A single tyrosine is the only aromatic residue on a helical face of a UrcA family protein from Sphingobium. Around it lie acidic side chains, a few polar and basic ones, and some hydrophobic patches. This protein is our target, and the binder is a nanobody. The structures and the effect of each mutant all come from computer predictions, and none of it is measured.

The target sequence, which may be one domain of the protein, is: MLKTSLTGVALAALLLPIAATARTSNGDVLVTGEYRGETRSMTVALRDLDLRQDRAVNRAESRIRYAVKQVCDINSARELYEQRDYKACYDPAMDSAQNDLDQRISIARAT

The starting nanobody is: DVQLVESGGGLVQPGGSLRLSCAASESVFGFFKKAWYRQGPGEQRELVAVISYSGNTNYADSVKGRFTISRDNAKNMVYLLMSNLRPEDTAVYYCNRIYSTPWGQGTQVTVSS

Backbone model:
Amino acid sequence: MLKTSLTGVALAALLLPIAATARTSNGDVLVTGEYRGETRSMTVALRDLDLRQDRAVNRAESRIRYAVKQVCDINSARELYEQRDYKACYDPAMDSAQNDLDQRISIARAT
Amino acid sequence: DVQLVESGGGLVQPGGSLRLSCAASESVFGFFKKAWYRQGPGEQRELVAVISYSGNTNYADSVKGRFTISRDNAKNMVYLLMSNLRPEDTAVYYCNRIYSTPWGQGTQVTVSS
Repeated sequence: MLKTSLTGVALAALLLPIAATARTSNGDVLVTGEYRGETRSMTVALRDLDLRQDRAVNRAESRIRYAVKQVCDINSARELYEQRDYKACYDPAMDSAQNDLDQRISIARAT
Repeated sequence: DVQLVESGGGLVQPGGSLRLSCAASESVFGFFKKAWYRQGPGEQRELVAVISYSGNTNYADSVKGRFTISRDNAKNMVYLLMSNLRPEDTAVYYCNRIYSTPWGQGTQVTVSS
């Protein structure tokens, strides 16, 4: 009977959820924004900040806010339709970066 | 520096409603997660509700379905609408960022049975 081609081993690619959280392990945060279908990214350095300290958390938040503004490229455009498109980039990018920062703060303060 | 001002507390009968407001003086407060906390007599401060910049919310089990947190990012305002209030909701309510100090003076909510 027909039992030869049993090499169904190419399954590994299917199993990869592309939930590749592009989080660096060395303390940097990758900020990613999508504006009108174009994706931009910027790395935010946090290695110099002791996240056990509130002052350092405030500085990290300021760096992240700057990076989100850069990757969403608002460029001082102030027309209503540009503001809506900017918000559609800014809000998800900010939430994602805040979640990453929250996790890093939690790790730093658990030790 | 952030100056937090809570308001809208008061005396209310069980089953009543109140809306608390939280105003911040500056932009740093206005773009990260915000939370309402409360501290009852002789109790530790506990987290009540959290809202992300984009409006995603989470609630303590004790208030789910009765409390609603919201925010207006343009005005740097955070709100807590409290409905169906119970005596155990009596506390001083505070707003803050999740990982930040200092605390404001809070606003007293008293639910009198």

Numbering runs sequentially along each chain and follows no antibody scheme. A "position" always belongs to the binder, and the residues it touches belong to the target. Each mutant is compared with the parent sequence, the best design so far. At the outset, the parent has no reliably predicted placement on the target.

What happens with S to F at position 52 in CDR2 and R to E at position 97 in CDR3, neither of which has known contacts? The pair is expected to hurt. The mutant also lacks a reliable placement, so contacts cannot tell us why.

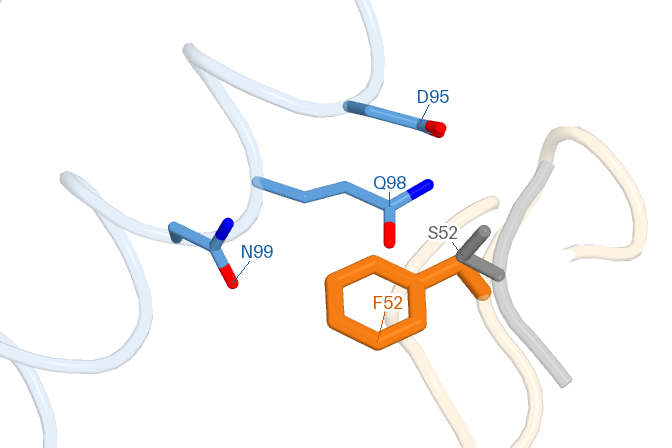
S to F at position 52 is shown near target D95, Q98 and N99, with the old side chain gray, the new one orange and target residues blue. In every panel, a dashed line is a polar contact in that particular model; the text follows the consensus of the predictions, so the two can differ.

How about F to N at position 31 in CDR1, Y to F at 53, R to N at 97 and T to I at 101, again without known contacts? These edits are also expected to hurt, and with no settled pose the cause stays unknown.

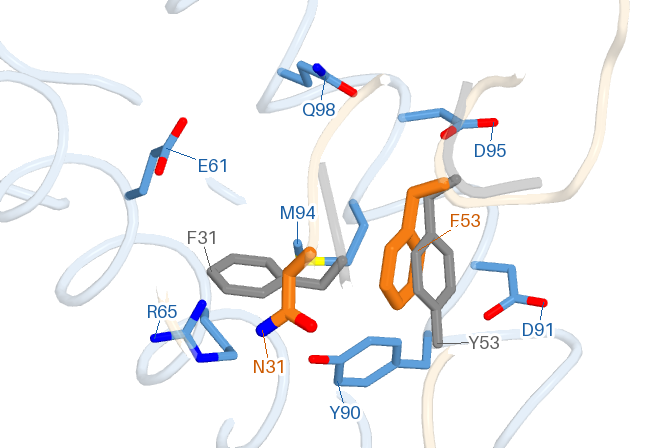
Y to F at position 53 and F to N at 31 appear with target R65, Y90, M94 and D95.

What if the same unplaced parent takes V to I at position 28, G to T at 30, Y to W at 99 and P to R at 102? This is expected to help greatly, and the mutant becomes the parent sequence. A clear pose emerges, with the binder's W99 against target D102, I105, S106 and R109. It hydrogen-bonds to D102 and, through its backbone, to R109. Position 28 grazes target S62, position 102 grazes D54, and position 30 has no lasting partner. The broad indole ring plausibly suits this partly hydrophobic patch, but no single edit can claim the gain.

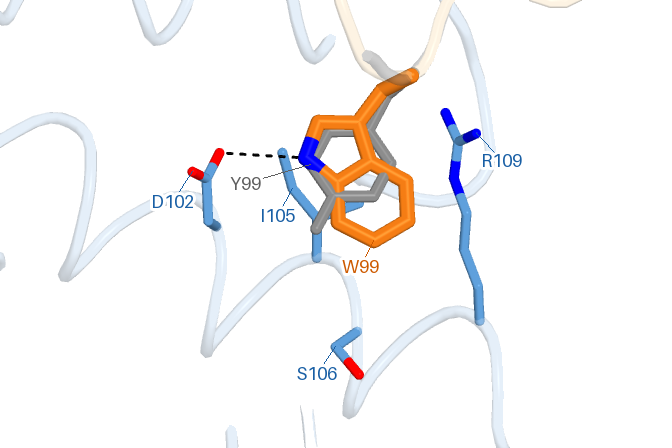
Y to W at position 99 is drawn, with the binders overlaid, beside target D102, I105, S106 and R109.

What do F to Y at position 31 and F to L at 32 do? The first phenylalanine rests on target R65 and M94, with a backbone hydrogen bond to Q98, and the second leans on E61. The edits are expected to hurt. In a shifted pose, the tyrosine meets R65 and Y90 but loses M94 and Q98, while the leucine keeps E61. Either those losses or the missing ring at 32 may be responsible.

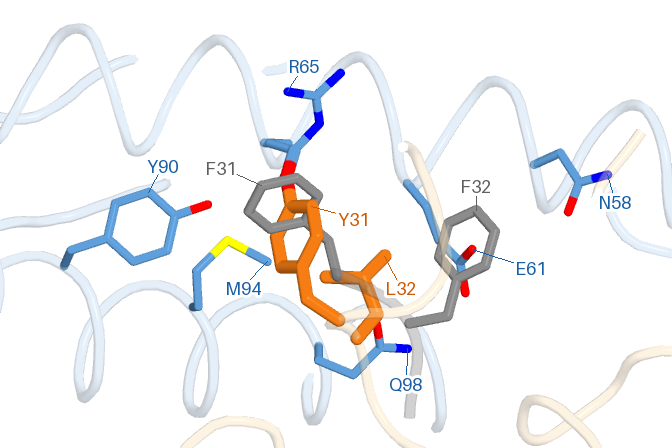
F to Y at position 31 and F to L at 32 are shown among target E61, R65, Y90, M94 and Q98.

What if F to L at position 32, beside target E61, comes with K to E at 33, where lysine hydrogen-bonds to N99 and forms a salt bridge with D102? Expect this to hurt badly. The model can no longer place the binder. Reversing the charge probably turns attraction to D102 into repulsion, though the leucine may contribute.

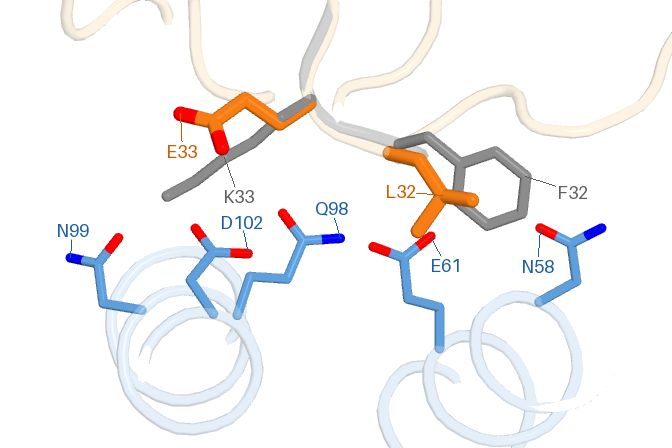
F to L at position 32 and K to E at 33 are overlaid on the parent near target E61, N99 and D102.

How does the binder fare with K to Q at position 33 and W to K at 99? The old lysine pairs with target N99 and D102, and the tryptophan covers D102, I105, S106 and R109. These edits are expected to hurt severely. No dependable pose remains, perhaps because glutamine lacks the charge and a flexible lysine cannot replace a flat ring.

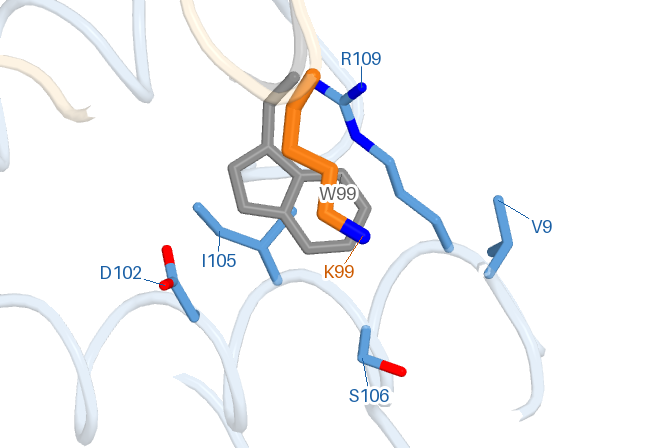
W to K at position 99 is overlaid on the parent beside target D102, I105, S106 and R109.

What follows from F to E at position 31, F to Y at 32, S to R at 52 and T to D at 101? The phenylalanines touch target R65, M94, Q98 and E61, while the serine hydrogen-bonds to D95 and the threonine to D54. The set is expected to hurt a great deal. The pose is lost, possibly because new acids face an already acidic surface, or because arginine crowds the space by D95.

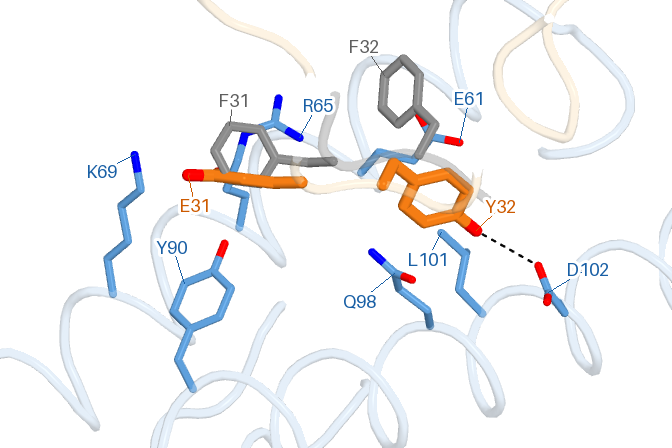
F to E at position 31 and F to Y at 32 appear with target E61, R65, Y90 and Q98.

What about I to V at position 28, F to Y at 32, W to Y at 99 and R to K at 102? The old residues respectively brush target S62, lean on E61, span the patch from D102 to R109, and brush D54. Little change is expected, and the parent stays. Although the pose moves, tyrosine at 32 keeps E61, and tyrosine at 99 keeps D102, I105 and the backbone bond to R109. Similar side chains seem to suffice here, so tryptophan alone is unlikely to explain the earlier gain.

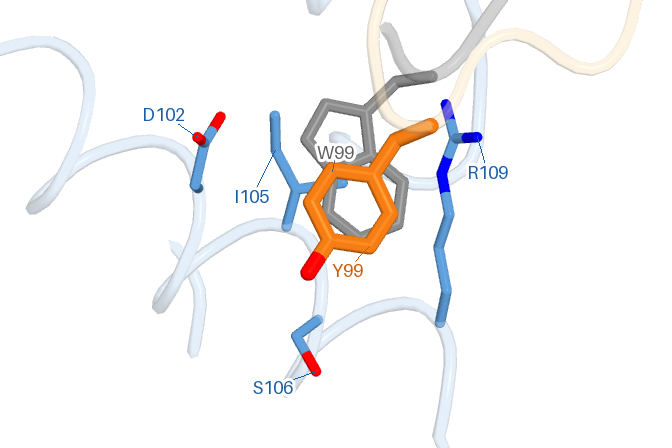
W to Y at position 99 is shown with target D102, I105, S106 and R109.

What comes of F to I at position 31, K to S at 33, S to D at 54 and W to K at 99? The serine touches target D91 and hydrogen-bonds to D95, while the others hold their contacts around M94, D102 and I105. Together they are expected to hurt heavily. The binder has no trustworthy placement. An aspartate between two target aspartates is a likely liability, as are the lost charge at 33 and the lost ring at 99.

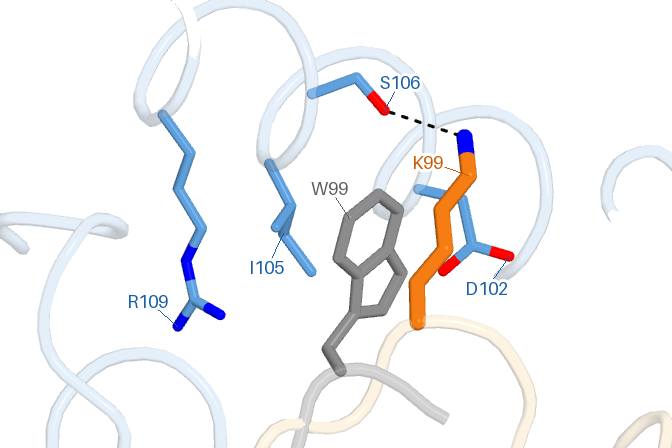
W to K at position 99 is drawn next to target D102, I105, S106 and R109.

How do S to R at position 52, Y to F at 53, N to F at 58 and T to I at 101 play out? The serine and threonine hydrogen-bond to target D95 and D54, the tyrosine lies across Y90, D91 and M94, and the asparagine has no regular contact. This too is expected to hurt badly, leaving the pose uncertain. Arginine's charge should suit D95, so any fault at 52 may lie in its bulk.

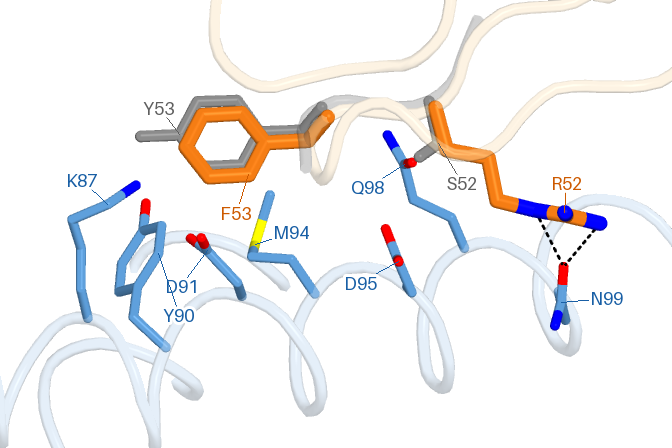
Y to F at position 53 and S to R at 52 appear among target Y90, D91, M94 and D95.

What is the effect of I to R at position 98, which just reaches target D102, with W to Y at 99, which covers D102, I105, S106 and R109? The pair is expected to hurt. The pose shifts, the arginine finds no stable partner, and the tyrosine gives up the hydrogen bond to D102. Since that tyrosine was tolerated in other company, suspicion leans toward the arginine.

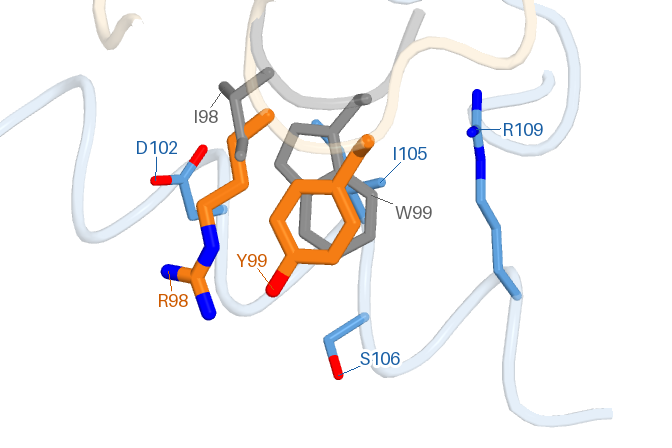
W to Y at position 99 and I to R at 98 are shown by target D102, I105 and R109.

What happens with I to Y at position 28, lightly touching target S62, and F to W at 31, which engages R65, M94 and Q98? They are expected neither to help nor to hurt, so the parent is kept. In an adjusted pose, the tyrosine has no consistent contact and the tryptophan keeps the same partners as phenylalanine. The extra bulk apparently adds little.

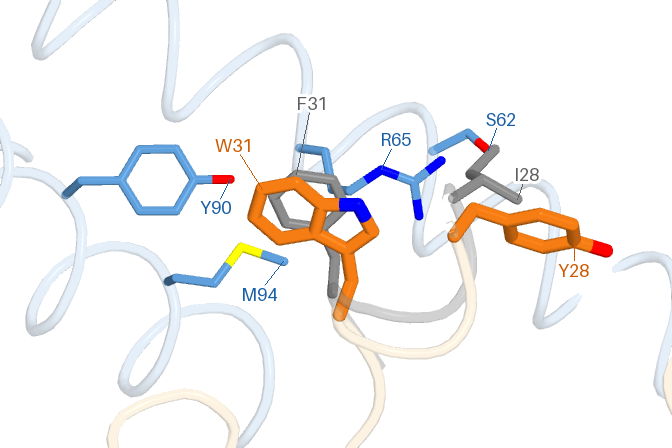
F to W at position 31 and I to Y at 28 are drawn with target S62, R65, Y90 and M94.

How about F to I at position 32, S to D at 54, N to P at 56 and R to K at 102? The phenylalanine meets target E61, the serine engages D91 and D95, the asparagine skims D95 and the arginine skims D54. The combination is expected to hurt severely. No reliable pose survives. Charge repulsion at 54, a proline constraining CDR2 and the missing ring at 32 could each contribute.

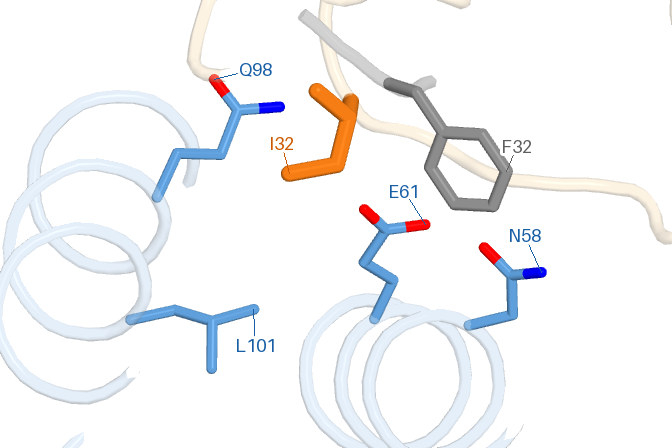
F to I at position 32 appears beside target N58, E61, Q98 and L101.

What results from F to I at position 31, Y to W at 53, T to I at 101 and R to N at 102? The old rings sit around target M94, the threonine hydrogen-bonds to D54, and the arginine lightly contacts it. The edits are expected to hurt. As the pose shifts, the tryptophan gains a hydrogen bond to target D91, the asparagine gains one to D54, and the binder's F32 reaches target L101. Position 31 loses its bond to Q98, however, and position 101 its bonds to D54. These mixed changes offer no clear explanation.

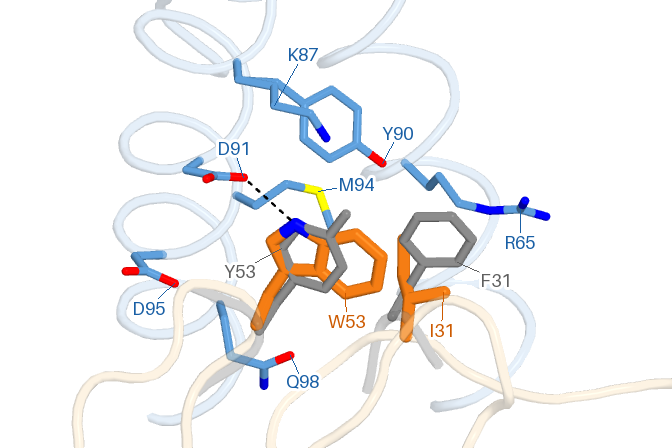
Y to W at position 53 and F to I at 31 are shown among target R65, Y90, D91 and M94.

What do we get from F to S at position 31, Y to F at 53, S to A at 54 and N to T at 58? The phenylalanine engages target R65, M94 and Q98, the tyrosine covers Y90, D91 and M94, the serine contacts D91 and D95, and the asparagine has no fixed partner. This mutant is expected to help, and it becomes the parent sequence. Position 31 now only grazes R65 and M94, but the binder's F32 reaches Q98, and the backbone at both 53 and 54 hydrogen-bonds to D95. Position 58 remains unengaged. Smaller side chains may let the loops settle better, though the edits share the credit.

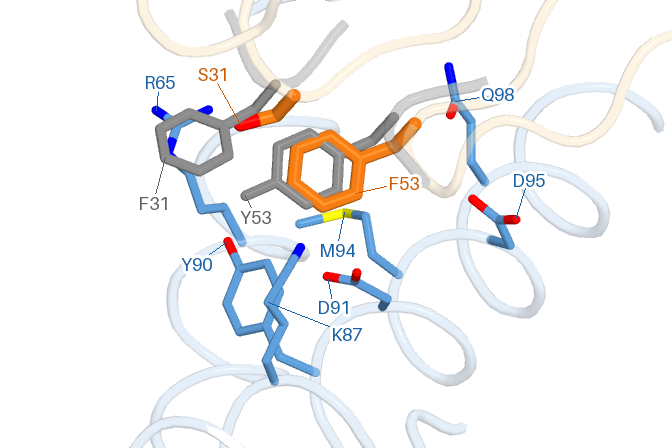
Y to F at position 53 and F to S at 31 appear with target R65, Y90, M94, D95 and Q98.

What about F to Q at position 32, F to T at 53, W to E at 99 and R to Y at 102? In this parent, position 32 touches target E61 and Q98, and 53 touches Y90, D91, M94 and D95. Position 99 now engages D54, V57, E61, I105 and R109, while 102 brushes D54. The edits are expected to hurt greatly. The binder loses its placement, probably because polar side chains replace the rings and put another acid near target acids.

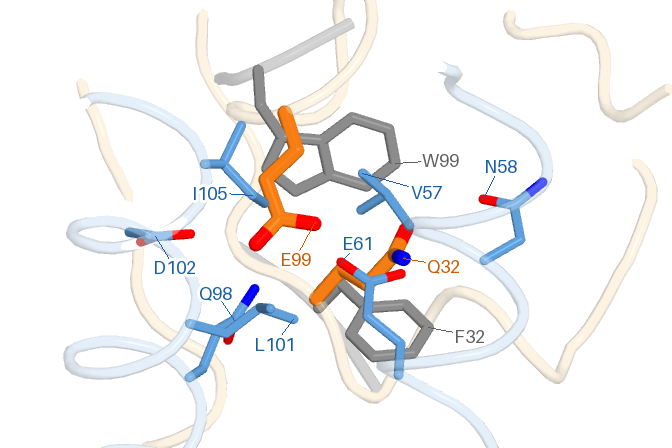
W to E at position 99 and F to Q at 32 are overlaid on the parent near target V57, E61, Q98 and I105.

What happens with R to N at position 97 and T to K at 101? The arginine hydrogen-bonds to target N58 and forms a salt bridge with E61, and the threonine hydrogen-bonds to D54. The pair is expected to help, and both edits are carried forward. The asparagine has no lasting contact, while the lysine hydrogen-bonds to the backbone of target R109. The pose shifts, bringing the binder's F29 against target D54 and V57. There are apparent costs: the binder's K33 loses Q98 and its salt bridge to D102, its F53 leaves D91, and its D1 approaches the like-charged D54. The gain may therefore reflect better overall seating.

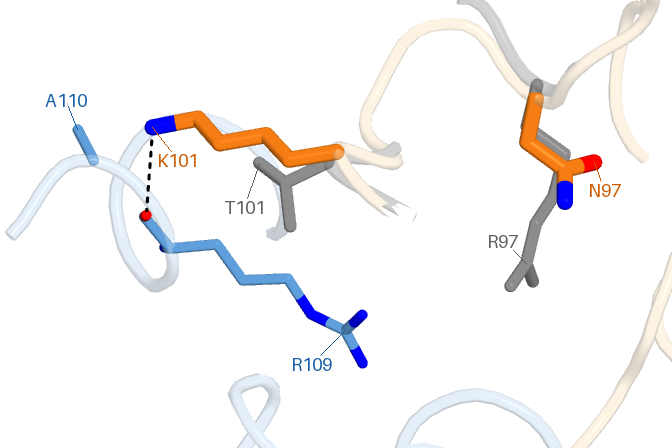
T to K at position 101 and R to N at 97 are drawn, with the binders overlaid, by target R109 and A110.

That mutant is the best design overall, with a confidently modelled interface and a predicted large improvement over the start. Its sequence is: DVQLVESGGGLVQPGGSLRLSCAASESIFTSFKKAWYRQGPGEQRELVAVISFAGNTTYADSVKGRFTISRDNAKNMVYLLMSNLRPEDTAVYYCNNIWSKRWGQGTQVTVSS

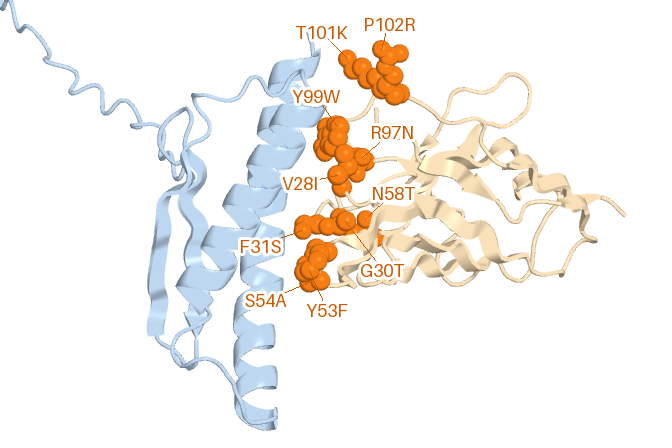
The whole final complex shows the target in pale blue and the binder in pale orange, with side chains that differ from the start as orange spheres.

For this target, the predictions favor aromatic rings over the hydrophobic patches, with hydrogen bonds to the acids between them. In the best design, the binder's W99 covers target V57, D102, I105 and R109, its F32 meets V57, E61, Q98, L101 and I105, and its F53 lies on Y90 and M94. Its F29, never edited, adds contact with D54, V57 and N58. Tyrosine can serve at 32 and 99 in some settings, whereas position 31 needs no ring.

Small residues are favored around target E61 and D95. The backbone at positions 29 to 31 and the serine at 31 hydrogen-bond to E61, while the binder's S52, N56 and backbone at 53 and 54 do the same for D95. Lysine is favored at 33, where it bonds to target N99, and suits 101, near the backbone of R109.

The predictions argue against new acids on the binding loops, bulky residues at 52, replacing the lysine at 33, and removing the rings at 32, 53 or 99. Because every mutant combines several edits, these are patterns across the predictions, and no one edit is tested alone.